# Minibinder mutations at the surface of ribosomal protein uL18

The target is bacterial large ribosomal subunit protein uL18.

Target sequence: MSKKNGNELRKRRHQRLRQKVKGTAERPRLHVARTLRHIHVQVIDDVNGKTLVAASTLQSEIAGQIEGGKGSVEAAKIVGANIAAKAKAAGIEAVVFDRNGVQYHGAVKEFAEAAREAGLQF

Starting binder sequence: SREERVYRIKMRLYELIDRIAEANKEEKERLKREYRRLLSMLKKLKAEGPSYEIISLINMAKFMLEILSQ

Predicted starting complex, target first:
Amino acid sequence: MSKKNGNELRKRRHQRLRQKVKGTAERPRLHVARTLRHIHVQVIDDVNGKTLVAASTLQSEIAGQIEGGKGSVEAAKIVGANIAAKAKAAGIEAVVFDRNGVQYHGAVKEFAEAAREAGLQF
Amino acid sequence: SREERVYRIKMRLYELIDRIAEANKEEKERLKREYRRLLSMLKKLKAEGPSYEIISLINMAKFMLEILSQ
């Protein structure tokens, strides 16, 4: 009789988890946060609660490369390449992209494509 | 709800990041005090019930505060 309740438990568990993406040390979570004016990115080990690498259009090393708005598609490409390089230098090759609640177009799409072009797997 | 509180704090933190980045020295310190209060609220919510969202938001907020303080 436990089997019929197992399907109900699986549905409840799935609903609680499907809107959340979890990273590990081996395959960390690539999280993109956009404000009106800037783009902020982290690669996160959720198991240990640690950010492994991060990038932001507010950092001077990135801001100096951006000619237009720091929340633009061009800024997204620069941040995407930057975070991929930082991840590679830290020994991170593969990530899980956190797309929950975010549409895959515009700056988010260009960020992801630039990170992939720079060698980050997801 | 708890999720609504976290969402409102997130949106305010995002707004403060942009405003602090453009603020003069006096205004920047004022806005950073509010930022730190919001970060403290997130830490209390984490202690009551951690989640991936709260933990990652705290980590982002701490990184941004470091950048904005340079």

All structures and binding effects described here are predicted by computation, not measured.

## p.Ser51Thr

The binder's Ser51 sits in a loop, with no lasting target contact. What happens when it becomes threonine?

Result: The mutation is predicted to be tolerated. Thr51 also stays free of the target, probably explaining the neutral outcome. The starting binder remains the parent sequence, the best design so far, on which each mutant is built.

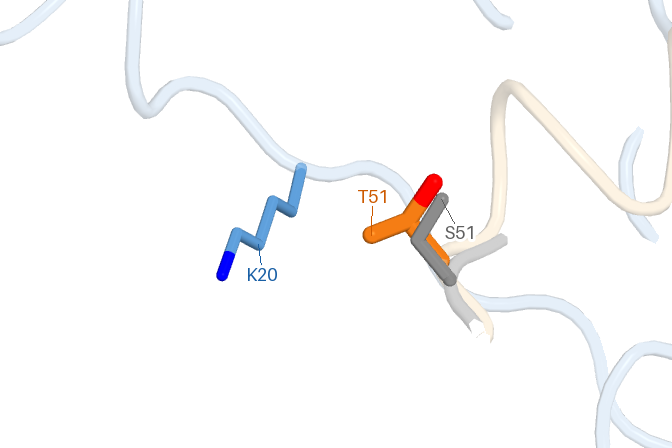
Position 51 in p.Ser51Thr near target Lys20, with the old side chain gray, the new one orange and the target blue. These views use one predicted model apiece and draw its polar contacts as dashes; only those that persist from model to model count as bonds in the text.

## p.Asp18His, p.Ser56Tyr and p.Ile67Met

In helix 1, Asp18 hydrogen-bonds to target Thr35 and the Leu36 and Arg37 backbones. In helix 3, Ser56 hydrogen-bonds to target Arg29 and Gln42, and Ile67 touches target Leu58 and Gln59. How do these replacements fare together?

Result: The mutant is predicted to bind far worse. It cannot be placed reliably on the target, so contacts offer no explanation.

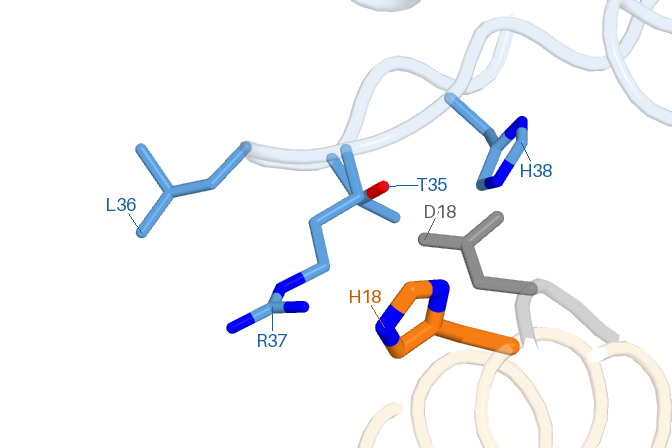
The p.Asp18His site with target Thr35, Leu36, Arg37 and His38.

## p.Ile55Phe, p.Phe63Met and p.Ile67Ala

Along helix 3, Ile55 meets target Gly49, Phe63 meets target Ala54, and Ile67 meets target Leu58 and Gln59. What do other nonpolar residues do here?

Result: Predicted binding is about unchanged. All three keep their partners, with Phe55 adding target Lys50 and Met63 target Ser56. These gains may offset losses elsewhere, including binder Asn59's hydrogen bond. The mutations are not kept.

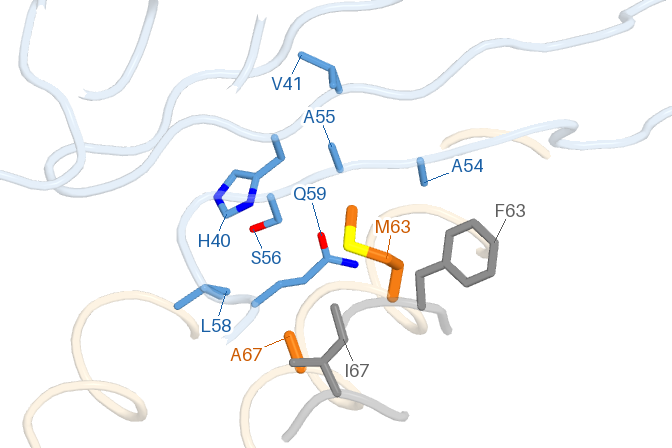
The p.Phe63Met and p.Ile67Ala sites with target Ala54, Ser56, Leu58 and Gln59.

## p.Tyr14Gln, p.Ser56Met and p.Ile67Leu

Tyr14 in helix 1 rests on target Ala33 and Thr35, Ser56 bonds to target Arg29 and Gln42, and Ile67 touches target Leu58 and Gln59. What follows from changing all three?

Result: The combination underperforms in silico. Gln14 only grazes the target, Met56 trades hydrogen bonds for contact with target His31 and Ile44, and Leu67 loses target Leu58. Any of these could contribute.

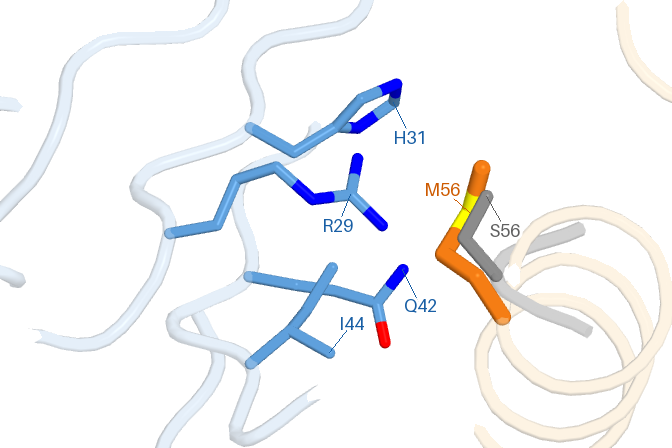
The p.Ser56Met site with target Arg29, His31, Gln42 and Ile44.

## p.Asp18Gln

Asp18 engages the target loop from Thr35 to Arg37. How does a neutral amide compare?

Result: This mutant is expected to be a weaker binder. Gln18 keeps only the hydrogen bond to target Thr35. A carboxylate probably better suits the loop's backbone amides and positive Arg37.

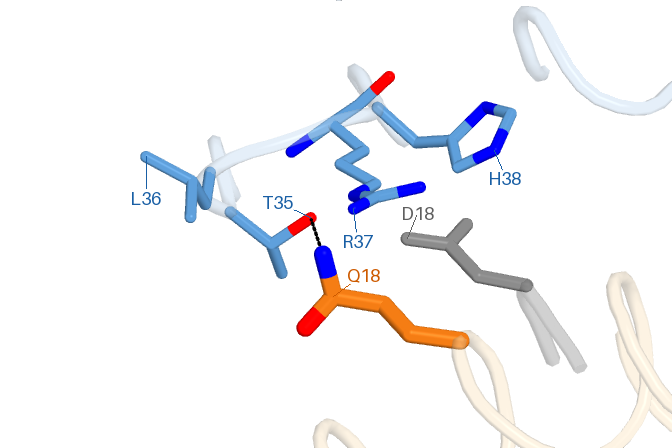
The p.Asp18Gln site beside target Thr35 through His38.

## p.Asp18Glu

What if Asp18, bonded to that same target loop, is lengthened but stays acidic?

Result: Glutamate is predicted to be tolerated, though it is not adopted. It hydrogen-bonds to target Thr35 and the Arg37 backbone, losing the Leu36 bond. The contrast with similarly sized glutamine suggests that charge matters more than length.

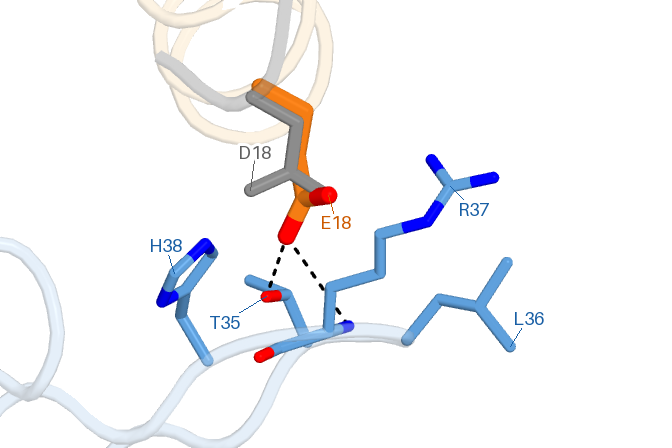
The p.Asp18Glu site beside target Thr35 through His38.

## p.Tyr52Leu

Tyr52, at the start of helix 3, only brushes target Lys20, Val21, Arg29 and Asp46. What does leucine do there?

Result: The mutation is predicted to be advantageous and enters the parent sequence. Leu52 settles against target Lys22 and Asp46, and its backbone hydrogen-bonds to target Arg29. The smaller side chain probably lets the helix end seat more closely.

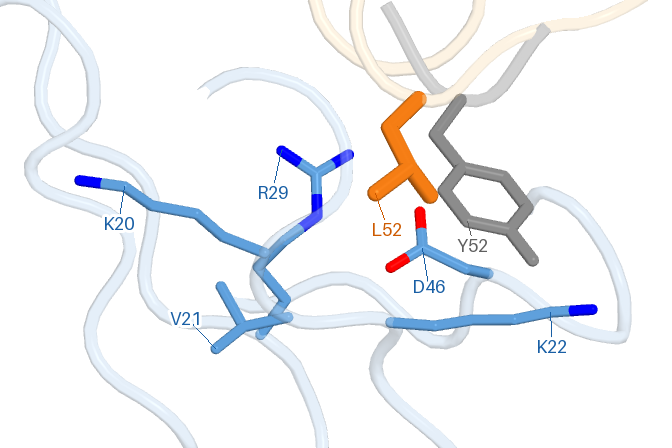
The p.Tyr52Leu site with target Lys20, Val21, Lys22, Arg29 and Asp46.

## p.Asn59Thr

Asn59 in helix 3 hydrogen-bonds to target Thr51 and the Gly49 backbone. How does threonine compare?

Result: It performs about equally in silico and is not kept. Thr59 instead bonds to target Gln42 and touches target Lys50, so one polar arrangement seems to substitute for another.

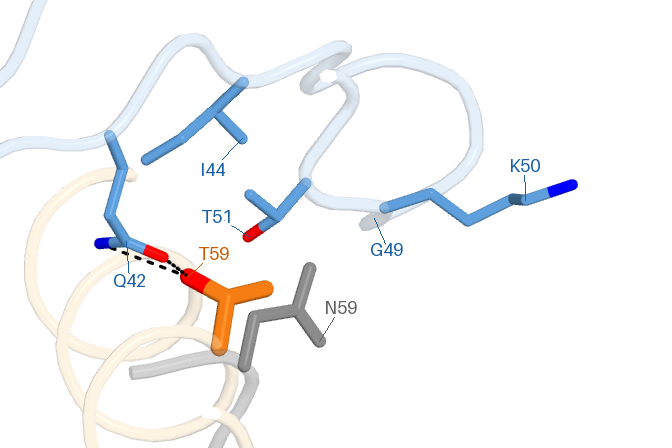
The p.Asn59Thr site with target Gln42, Gly49, Lys50 and Thr51.

## p.Tyr14Ile, p.Leu52Pro and p.Leu68Tyr

Tyr14 covers target Ala33 and Thr35, Leu52 engages target Lys22, Arg29 and Asp46, and Leu68, late in helix 3, skims target Leu58. What is the effect of replacing them?

Result: The set is predicted to be severely damaging. Pro52 and Tyr68 preserve the earlier contacts, but Ile14 loses target Ala33, and binder Met60 and Met64 each lose some packing. A looser fit across both helices may be responsible.

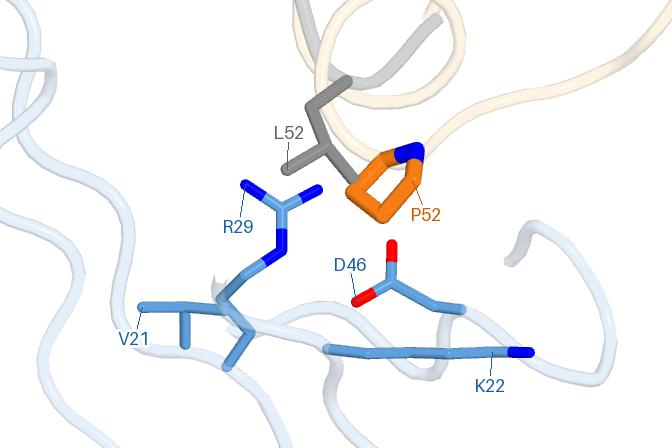
The p.Leu52Pro site with target Val21, Lys22, Arg29 and Asp46.

## p.Ser56Gly

Binder Ser56 now lies against target His31, its backbone bonded to target Gln42. What happens without its side chain?

Result: Glycine is predicted to destabilize the complex. The backbone bond survives, but the His31 contact disappears, as does Leu52's bond to target Arg29. Lost packing and a more flexible helix are plausible causes.

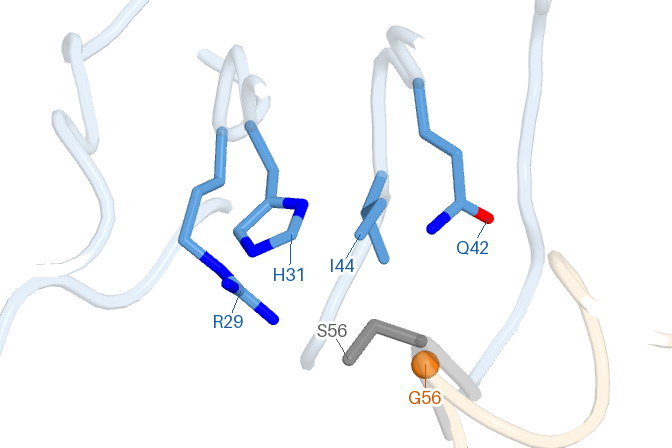
The p.Ser56Gly site with target Arg29, His31, Gln42 and Ile44.

## p.Met60Tyr

Met60, midway along helix 3, lies on the target strand bearing His40, Val41 and Gln42. How does tyrosine fare?

Result: A much weaker binder is expected. Tyr60 hydrogen-bonds to target His40 and reaches target Ala54, yet Asp18 and Leu52 lose their bonds to target Arg37 and Arg29, respectively. The rigid ring may disturb the seating of both helices.

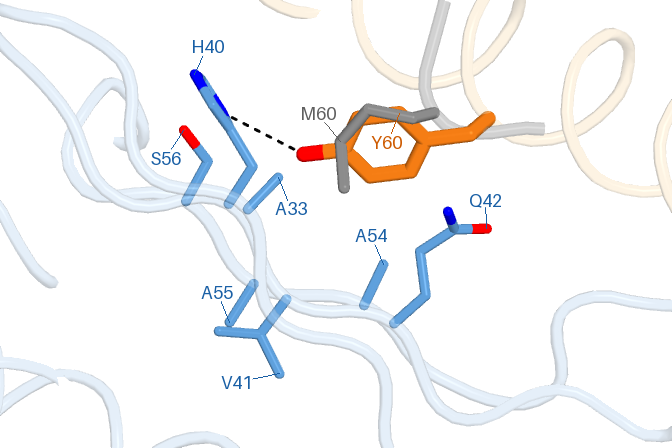
The p.Met60Tyr site with target His40, Val41, Gln42 and Ala54.

## p.Tyr7Gln, p.Leu52Gly and p.Ser56Tyr

Tyr7 in helix 1 has no stable target partner, Leu52 engages target Lys22, Arg29 and Asp46, and Ser56 meets target His31 and Gln42. What does this redistribution of bulk do?

Result: The mutant greatly underperforms in silico. Gln7 remains unengaged and Gly52 scarcely reaches target Asp46, while Tyr56 bonds to target His31 and touches Gln42 and Ile44. Both emptying position 52 and crowding position 56 may matter.

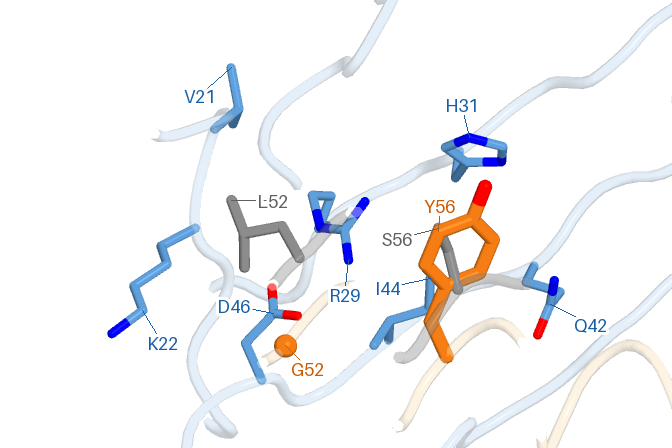
The p.Leu52Gly and p.Ser56Tyr sites with target Lys22, Arg29, His31, Gln42 and Asp46.

## p.Glu3Asp, p.Asp18Pro and p.Ser56Asn

Glu3, early in helix 1, grazes target Arg18, Asp18 holds the target's Thr35 loop, and Ser56 meets target His31 and Gln42. How does this trio of mutations behave?

Result: It is predicted to bind worse. Asn56 hydrogen-bonds to target Arg29, His31 and Asp98, but Asp3 and Pro18 make no lasting contact. Losing the loop anchor, perhaps with helix distortion by proline, likely outweighs the new bonds.

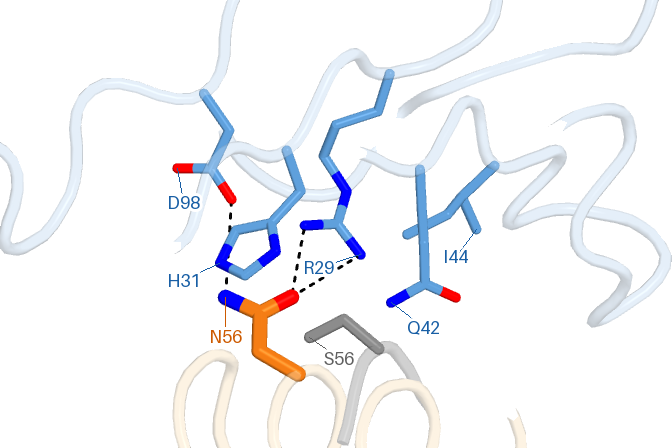
The p.Ser56Asn site with target Arg29, His31, Gln42 and Asp98.

## p.Leu52Tyr, p.Met60Phe and p.Phe63Glu

Leu52 engages target Lys22, Arg29 and Asp46, Met60 spans target His40 to Gln42, and Phe63 covers target Ala54 to Ser56 plus Gln59. What do two rings and an acid bring?

Result: Together they are predicted to be damaging. The binder shifts, Tyr52 lacks the bond to target Arg29, Phe60 exchanges target Val41 for Ala33, and Glu63 retains only target Ala54. Charge may suit this alanine patch poorly, though its effect is not isolated.

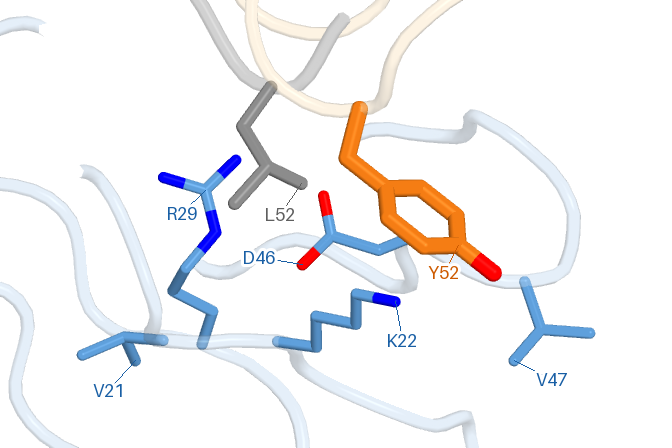
The p.Leu52Tyr site with target Lys22, Arg29, Asp46 and Val47.

## p.Leu52Phe, p.Ser56Tyr and p.Asn59Phe

Leu52, Ser56 and Asn59 together supply hydrogen bonds to target Arg29, Gln42, Gly49 and Thr51. What if all three become aromatic?

Result: The mutations are predicted to destabilize the complex greatly. The rings touch target Asp46, Ile44 and Thr51, respectively, but those hydrogen bonds vanish. Their combined bulk probably holds helix 3 away from the target's strands.

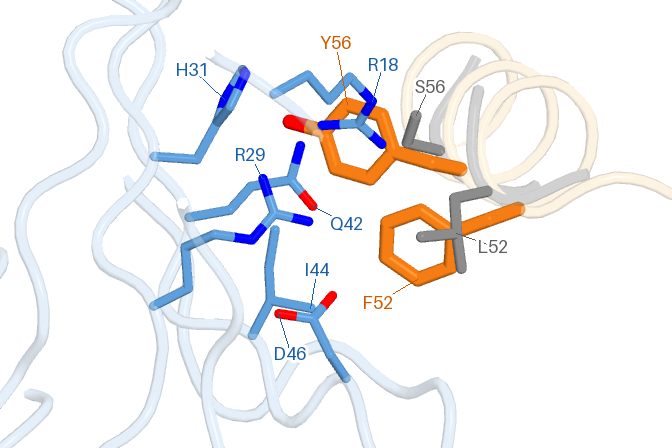
The p.Leu52Phe and p.Ser56Tyr sites, with the old binder overlaid on the new pose, near target Arg29, Gln42, Ile44 and Asp46.

## p.Ile67Asn

Ile67 leans on target Leu58 and Gln59. How does a short amide do here?

Result: Asparagine underperforms in silico. It keeps only target Gln59, and binder positions 52, 56 and 64 also lose contacts, while Ile17 and Leu68 pick up target Leu58. Such scattered changes leave the cause unclear.

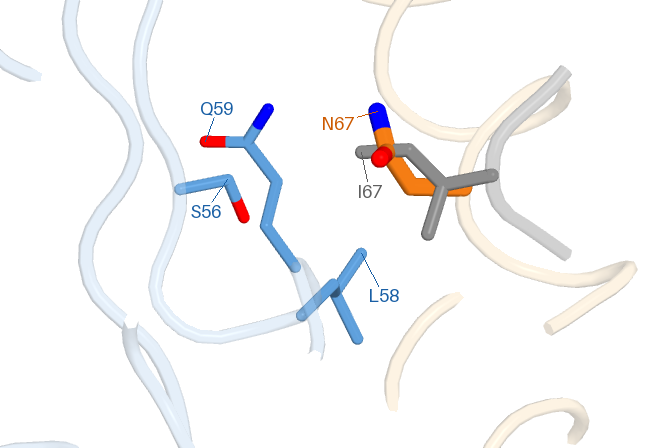
The p.Ile67Asn site with target Ser56, Leu58 and Gln59.

## p.Tyr14Phe, p.Ile55Val and p.Phe63Met

Tyr14 covers target Ala33 and Thr35, Ile55 touches target Gly49, and Phe63 spans target Ala54 to Ser56 plus Gln59. What do these conservative replacements do?

Result: The mutant is expected to be a far weaker binder. Phe14 keeps its partners, but Val55 hardly reaches target Gly49 and Met63 retains only target Ala54. Small packing losses may add up, although they do not fully explain so large a drop, and Met63 was tolerated in another combination.

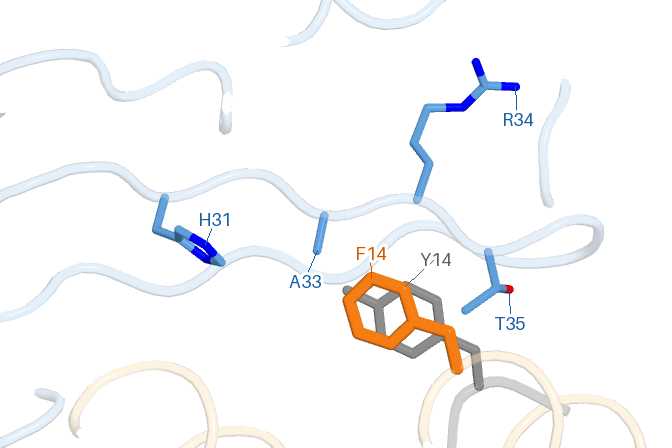
The p.Tyr14Phe site with target His31, Ala33, Arg34 and Thr35.

## p.Glu22Tyr, p.Met64Tyr and p.Ile67Gln

Glu22 in helix 1 forms a salt bridge with target Arg37. In helix 3, Met64 lies on target His40, Ser56 and Leu58, and Ile67 on target Leu58 and Gln59. What comes of replacing them?

Result: This mutant is predicted to bind better and becomes the parent sequence. Tyr22 and Gln67 only skim the target, whereas Tyr64 keeps methionine's packing and adds hydrogen bonds to target His40 and Ser56. Those bonds may help offset the lost salt bridge, but no mutation can be credited alone.

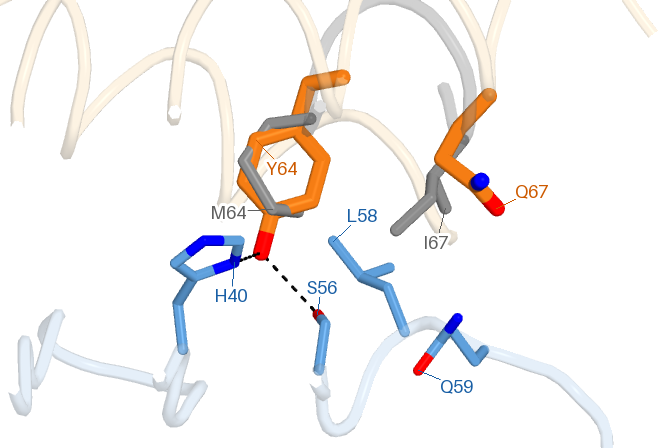
The p.Met64Tyr and p.Ile67Gln sites with target His40, Ser56, Leu58 and Gln59.

## p.Ile17Ala, p.Leu52Tyr and p.Met60Phe

Ile17 in helix 1 touches target Thr35, Leu52 nestles among target Val21, Lys22, Arg29 and Asp46, and Met60 meets target Ala33 and His40. What if the first shrinks and the others grow?

Result: The combination is predicted to be highly damaging. Ala17 leaves the target, Tyr52 loses packing against target Val21 and Arg29, and Phe60 keeps its partners. Binder Ile20 and Ile55 also lose contacts, suggesting a poorer overall fit.

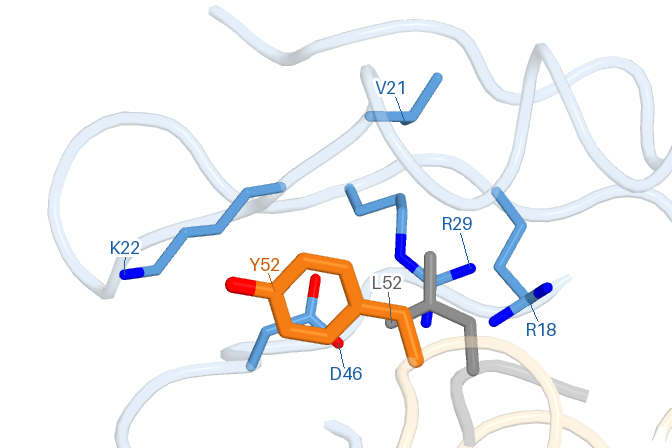
The p.Leu52Tyr site with target Arg18, Val21, Lys22, Arg29 and Asp46.

## Which design comes out best?

The best design carries p.Glu22Tyr, p.Tyr52Leu, p.Met64Tyr and p.Ile67Gln. It is predicted to bind far better than the starting binder, with a confidently modelled interface.

Final binder sequence: SREERVYRIKMRLYELIDRIAYANKEEKERLKREYRRLLSMLKKLKAEGPSLEIISLINMAKFYLEQLSQ

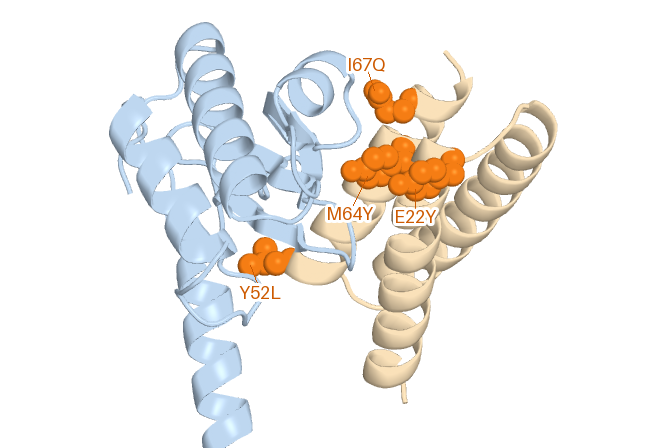
The whole final complex, with the target pale blue, the binder pale orange and side chains that differ from the start as orange spheres.

## What does uL18 want from a binder?

On binder helix 1, the predictions favor an acid at position 18, aspartate or glutamate, facing the target loop from Thr35 to Arg37. Tyr14 and Ile17 supply neighboring packing, though neither is tested alone.

On helix 3, they favor leucine over tyrosine at 52, near target Lys22 and Asp46, and serine at 56, beside target Arg29 and His31. Position 59 accepts a small polar residue, asparagine or threonine, while flexible methionine suits 60, over target His40. The best design completes this face with Ile55 against target Gly49, Phe63 over target Ala54, and Tyr64 hydrogen-bonded to target His40 and Ser56.

The predictions argue against removing the charge at 18, and against glycine at 56, tyrosine at 60 or asparagine at 67. Combinations that introduce aromatic rings at 52, 56 or 60 also consistently fare poorly. A new local hydrogen bond appears to be worth little if the rest of the interface loosens to accommodate it.